Client: My target is a cache domain-containing protein from Paenibacillus: MKIDAYGRLFEQELLLNDMTYGLGVFFAKDAYEPGVTYRSQYVHRDGGQIRQTTEYDDPQYNYLTQPWYTEAVKRGKELNFKEPFYDTKMKVNMITISTGVSDTLNQVVSRFRV

The starting design is a 93-residue minibinder: MSKRIKKLLEVIKENPGADKEFDYRVTLKDEDVFNEFKELVPEEKEIEDKILKEAKKRGIKVKTYKNDANLILLIIFELLDRLKEKRKKKKKQ

In silico complex, binder last:
Amino acid sequence: MKIDAYGRLFEQELLLNDMTYGLGVFFAKDAYEPGVTYRSQYVHRDGGQIRQTTEYDDPQYNYLTQPWYTEAVKRGKELNFKEPFYDTKMKVNMITISTGVSDTLNQVVSRFRV
Amino acid sequence: MSKRIKKLLEVIKENPGADKEFDYRVTLKDEDVFNEFKELVPEEKEIEDKILKEAKKRGIKVKTYKNDANLILLIIFELLDRLKEKRKKKKKQ
């Protein structure tokens, strides 16, 4: 799915459901586009508005090393329930669930060897 | 299964799942929502089965392997919808 489609899906979810502060997708290095280290979209509440941001693409933040990201990668399909932490981009304490998604095509080829 | 999930299946038909590694991040508004969402995790298998059945009915390909990006996202959204309904019932009681 292209990142713009994620932005629209996440915005719709935030409009329909007031239990969420934000939704995001955070690609692994080179995963969205070769040669691109950071590629993300985060959609979140900002007062009475819904805002989309790529601020997490900042190399200085380096989301690839953040616990909420790395813990989810280690759990794979299991949901990672992260203890509350302060988020330096949104400047709020965050209550986060995250999950890693792996390349299922490689798993299929390896499993069903033709 | 919610009407919203049925609509999202049509979006997925036009937007196949990513074949690369990434993380989804879900930020909840407060600790009560977080704990209540956690209690619904055991419902994941039932939700998966319903989504796959509906996708098959519509001729929409969703990978049956547990790491499908679209399947994982739909499961998360259905869990949020179920949590919303559960919280409505608690307020009425």

Where do they meet?

Consultant: Binder residues 21 to 28 form a strand whose backbone hydrogen bonds to target strands on both sides, around Gly22 to Phe26 and Ile95 to Val101. The binder's second helix covers target Phe81 and Ile97, and its third faces target Phe10, Glu13 and Met19. All structures and outcomes here are computed, not measured.

Client: What does Phe34Ile do in the second helix?

Consultant: It is predicted to bind worse. Both side chains touch target Phe81, Ile95 and Ile97, but the smaller isoleucine probably fills this hydrophobic patch less well. The starting design remains the template, meaning the best design so far, on which each trial builds.

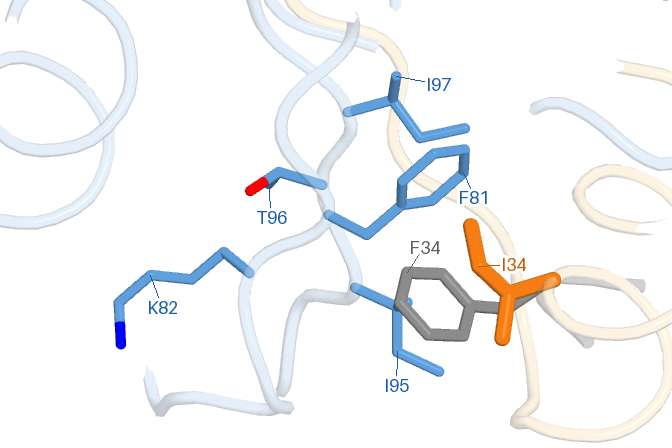
Phe34Ile near target Phe81, Ile95 and Ile97, with the old side chain gray, the new one orange and target residues blue. The close-ups each come from a single predicted structure, whose polar contacts are dashed; the text follows the consensus of the predictions, so the two can differ.

Client: And Ile76Met, in the third helix?

Consultant: It ranks worse. Isoleucine only grazes target Leu79 and Thr99, while methionine rests against Leu79. Binder Tyr24 loses target Val101, but the contacts offer no clear explanation.

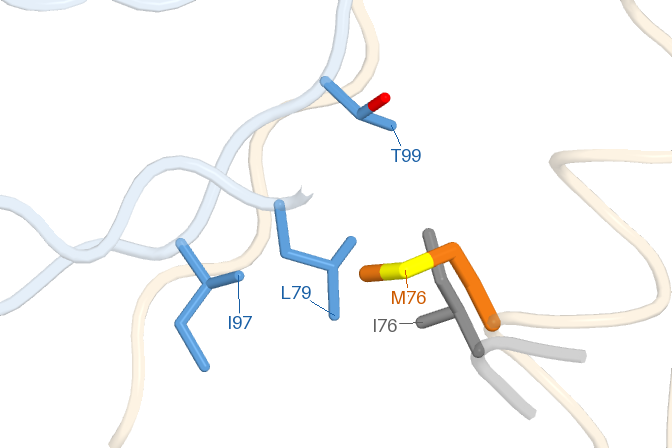
Ile76Met beside target Leu79, Ile97 and Thr99.

Client: What about the loop replacement Asp30Glu?

Consultant: Predicted affinity decreases. Either acid merely brushes target Ile95, so the cost may lie elsewhere: binder Asn15, Tyr24 and Arg25 lose target Met1, Val101 and Thr96, respectively.

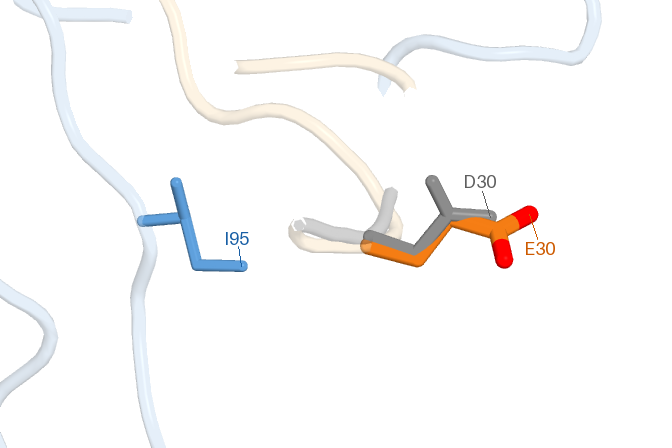
Asp30Glu next to target Ile95.

Client: And Asp19Ser, in the loop before the strand?

Consultant: It is predicted to be tolerated, ranking about the same. Both residues hardly reach target Asp103, so this charge seems to matter little. The template keeps aspartate.

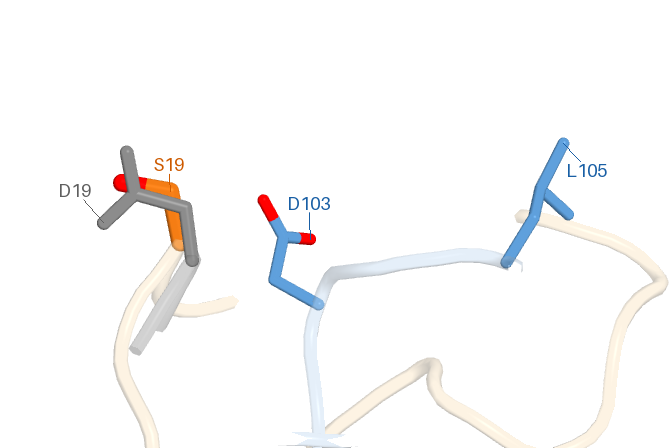
Asp19Ser with target Asp103 and Leu105.

Client: How do Glu21Gly in the strand and Leu80Asn in the third helix fare together?

Consultant: The pair is predicted to bind better and enters the template. Glycine gives up glutamate's contact with target Ser102, keeps the backbone hydrogen bond to Ala28 and adds another to Val101. Asparagine trades leucine's contact with target Thr20 for a hydrogen bond to Glu13. Glycine's flexibility may ease strand pairing, and an amide suits a neighboring acid, but neither replacement can be credited alone.

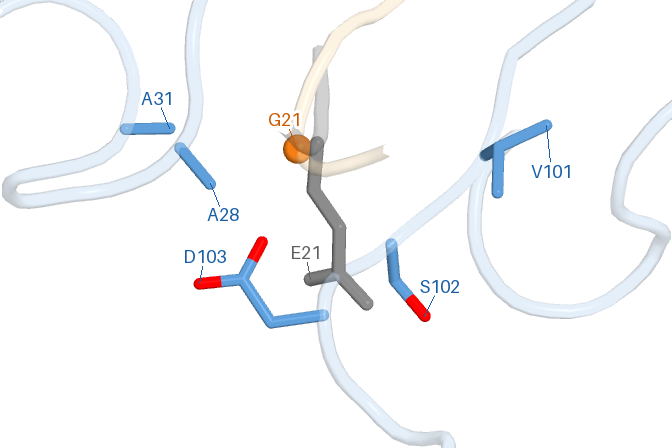
Glu21Gly among target Ala28, Val101 and Ser102.

Client: What happens with Asp23His, further along the strand?

Consultant: Predicted affinity increases, and histidine is carried forward. The backbone bond to target Phe26 stays. Where aspartate leans on target Tyr69, histidine lies against Ala72, Val73, Thr99, Gly100 and Ser102. Its largely neutral, polar ring plausibly suits this partly hydrophobic surface better than a charged acid.

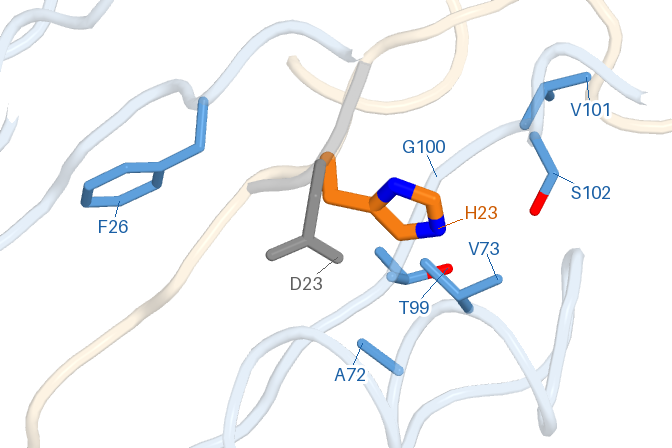
Asp23His with target Phe26, Ala72, Val73, Thr99 and Ser102.

Client: And Gly17Pro in a loop, with Phe77Thr in the third helix?

Consultant: That trial ranks far worse. Phenylalanine lies against target Glu13 and Leu23, whereas threonine scarcely reaches Glu13. Binder position 17 only skims target Met1 either way, and binder Tyr24 loses its hydrogen bond to target Tyr6. Lost bulk, a stiffened loop or both could be responsible.

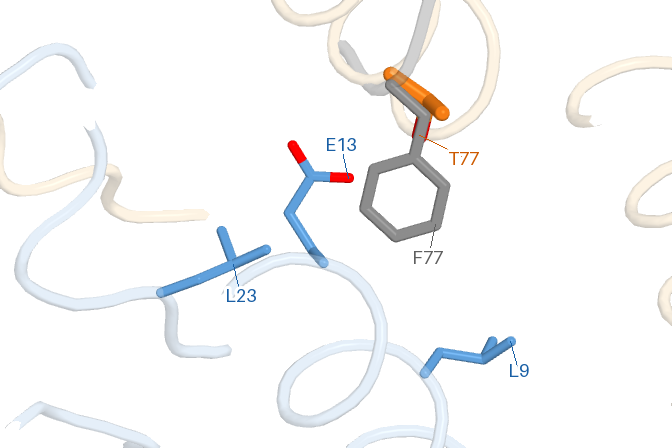
Phe77Thr near target Leu9, Glu13 and Leu23.

Client: What of Tyr65Asn?

Consultant: Predicted affinity is about unchanged, and the template stays. Neither residue makes lasting target contact from this loop. Binder Arg25 loses its salt bridge to target Asp87, apparently at little cost.

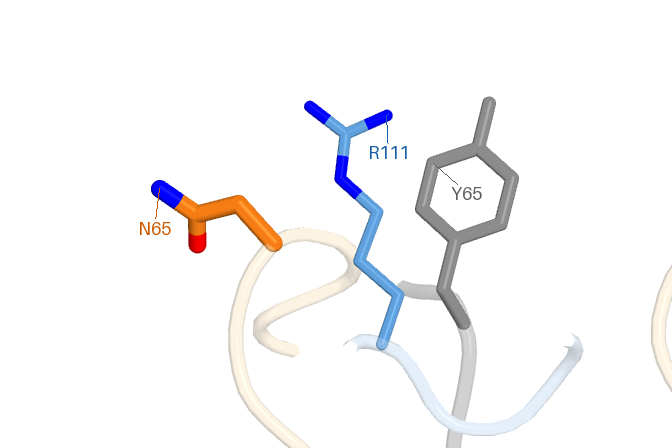
Tyr65Asn with target Arg111, the old binder overlaid on the new pose.

Client: How about His23Ile with Lys29Thr, just past the strand?

Consultant: Together they are predicted to be damaging. Isoleucine gains target Tyr69 but loses Val73, Gly100 and Ser102. Threonine still touches target Tyr21 but lacks lysine's packing and backbone bond with Met19. Either loss could matter.

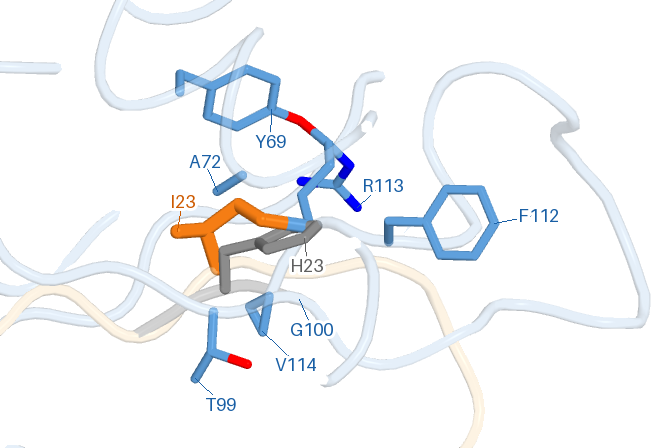
His23Ile near target Tyr69, Ala72, Thr99 and Gly100.

Client: And Thr27Ser with Leu28Phe, both in the strand?

Consultant: They rank worse. Serine keeps threonine's hydrogen bonds, including that to target Tyr42, but lacks its methyl group and no longer nestles against target Tyr21 and Met94. Phenylalanine retains leucine's contacts and adds target Thr20, while binder Lys29 lets go of target Met19. The ring may crowd that loop, though the effects are not separated.

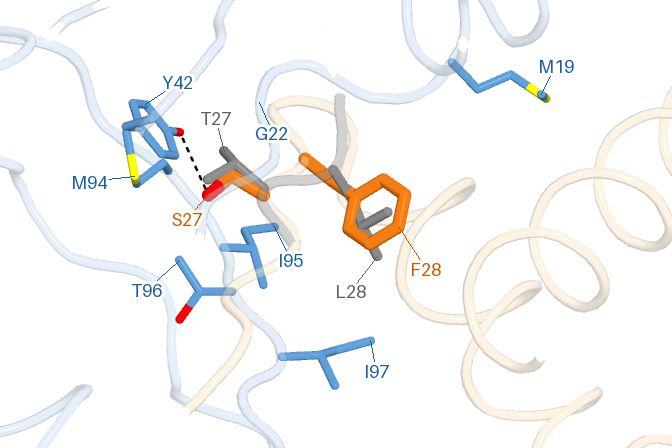
Thr27Ser and Leu28Phe among target Met19, Tyr42, Met94 and Ile97.

Client: What does His23Ile do alone?

Consultant: It is predicted to bind worse. Isoleucine keeps most of histidine's partners, exchanging target Ser102 for Tyr69. With histidine ahead of both aspartate and isoleucine, I infer that its flat shape or polarity matters beyond simply removing a charge.

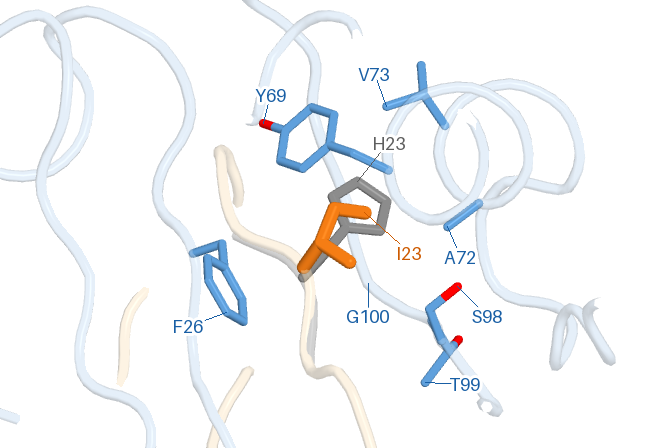
His23Ile beside target Tyr69, Ala72, Val73 and Thr99.

Client: What about the loop replacement Asn15Leu with Leu28Phe?

Consultant: Predicted affinity decreases sharply. Asparagine touches target Met1, but leucine lies on Ala5, Tyr6 and Leu9, and binder Pro16 loses its backbone bond to target Met1. Phenylalanine again adds target Thr20. This trial alone cannot divide the blame.

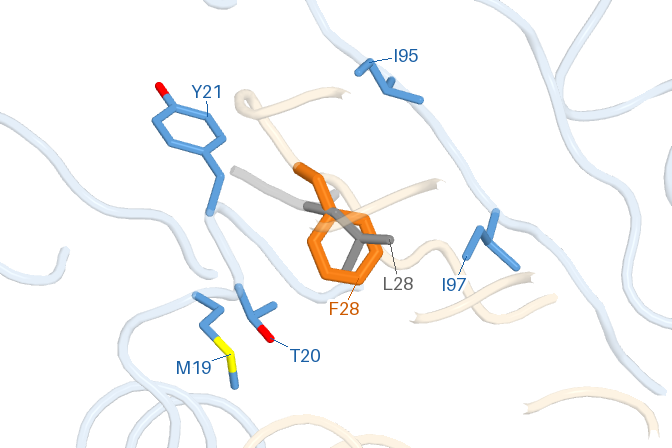
Leu28Phe with target Met19, Thr20, Ile95 and Ile97.

Client: How does Arg4Gly in the first helix do with Tyr65Leu?

Consultant: That pair ranks far worse. Arginine forms a salt bridge with target Glu13 and rests on Leu16; glycine does neither, and tends to destabilize helices. Binder position 65 makes no lasting target contact before or after. Since it tolerates asparagine, Arg4Gly is the likelier cause, though it is not isolated.

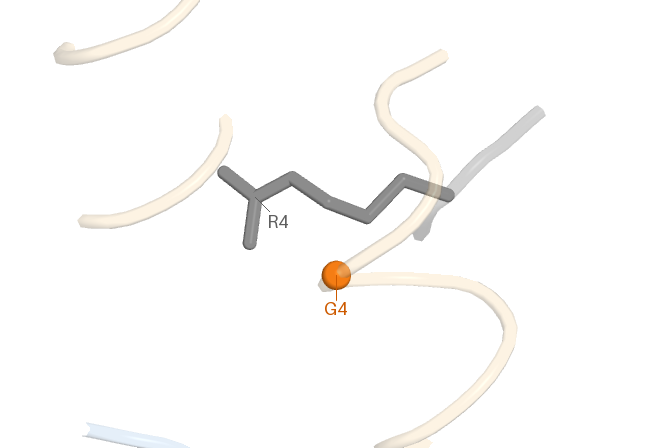
Arg4Gly, with the old binder overlaid on the new pose and no target residue near enough to draw.

Client: And Asn15Leu by itself?

Consultant: It ranks worse. Leucine again leaves target Met1 for Ala5, Tyr6 and Leu9, while binder Pro16 and Gly21 lose their backbone bonds to target Met1 and Val101. The new hydrophobic contact may pull the loop out of place. The larger drop alongside Leu28Phe suggests that phenylalanine adds its own cost.

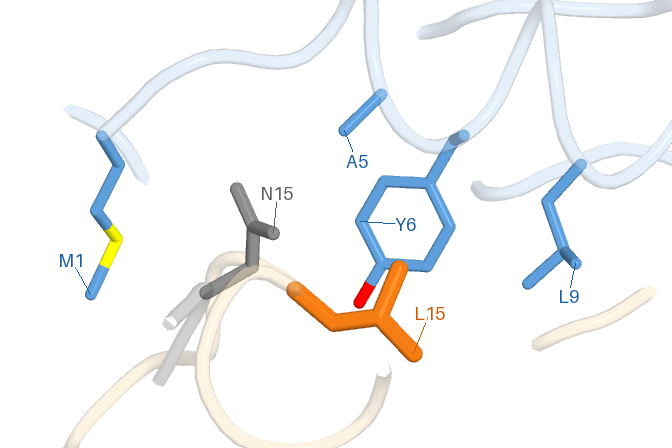
Asn15Leu among target Met1, Ala5, Tyr6 and Leu9.

Client: What if Asn15Leu comes with Lys66Ser, in another loop?

Consultant: The combination is predicted to bind worse. Leucine makes the same move, and the same backbone bonds disappear. Serine also gives up lysine's contact with target Lys77. Asn15Leu could account for the decline, so serine's own effect is unclear.

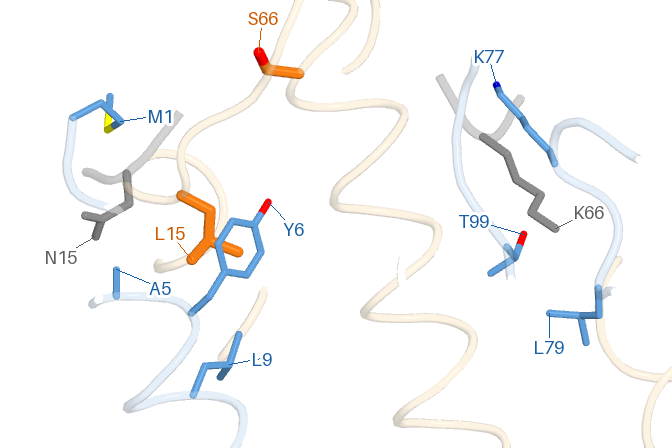
Asn15Leu and Lys66Ser with target Met1, Tyr6, Leu9 and Lys77.

Client: What does Phe22Met do in the strand?

Consultant: It is predicted to be damaging. Methionine keeps target Phe27 and the backbone bond to Val101, but its side chain touches Tyr6 instead of Gly100 and Val101. Binder Tyr24 and Pro16 lose their hydrogen bonds to target Tyr6 and Met1. The rigid ring probably holds this corner in place better than a flexible chain.

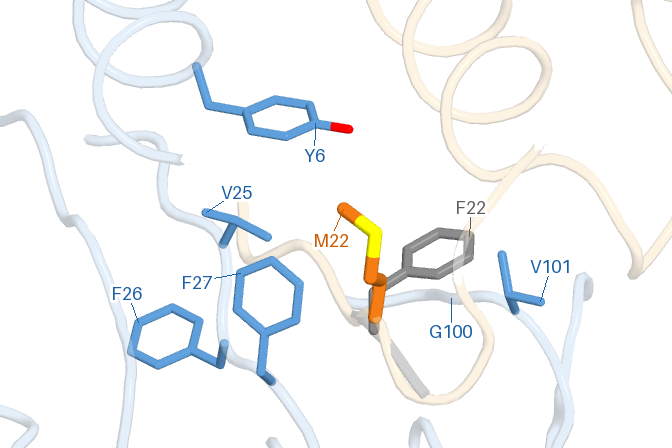
Phe22Met near target Tyr6, Phe27, Gly100 and Val101.

Client: Which design ranks best overall?

Consultant: The template carrying Glu21Gly, Asp23His and Leu80Asn. It is predicted to bind far better than the start, with a confidently modelled interface. Its sequence is: MSKRIKKLLEVIKENPGADKGFHYRVTLKDEDVFNEFKELVPEEKEIEDKILKEAKKRGIKVKTYKNDANLILLIIFELNDRLKEKRKKKKKQ

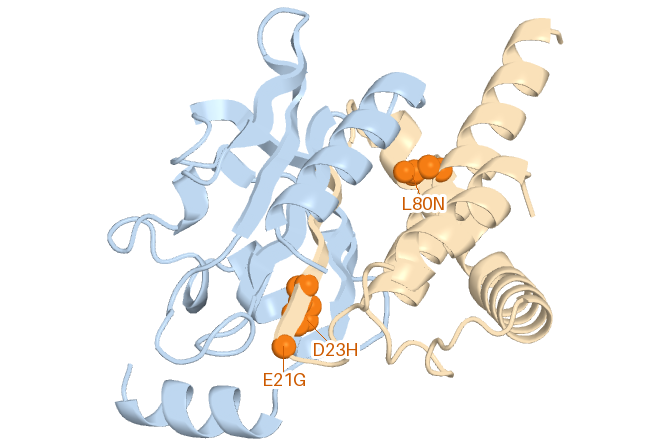
The whole final complex, with the target pale blue, the binder pale orange and the replacements Glu21Gly, Asp23His and Leu80Asn as orange spheres.

Client: So what does this target want from a binder?

Consultant: The predictions favor a binder strand hydrogen bonded along both edges, with an aromatic ring at 22, a flat polar histidine at 23, and Thr27 and Leu28 retained. Binder Tyr24 and Arg25 make broad contacts, though no trial replaces them. Glycine at 21 and asparagine at 80 are favored as a pair.

Around the strand, they favor binder Phe34 over the hydrophobic patch at target Phe81 and Ile97. On the weaker evidence of paired replacements, they also favor a positive Arg4 and bulky Phe77 beside target Glu13, and binder Lys29 against target Met19.

They argue against leucine at binder position 15, methionine at 22 or 76, isoleucine at 23 or 34, glutamate at 30 and probably phenylalanine at 28. Extra hydrophobic contact appears to be a poor trade when backbone hydrogen bonds are lost with it.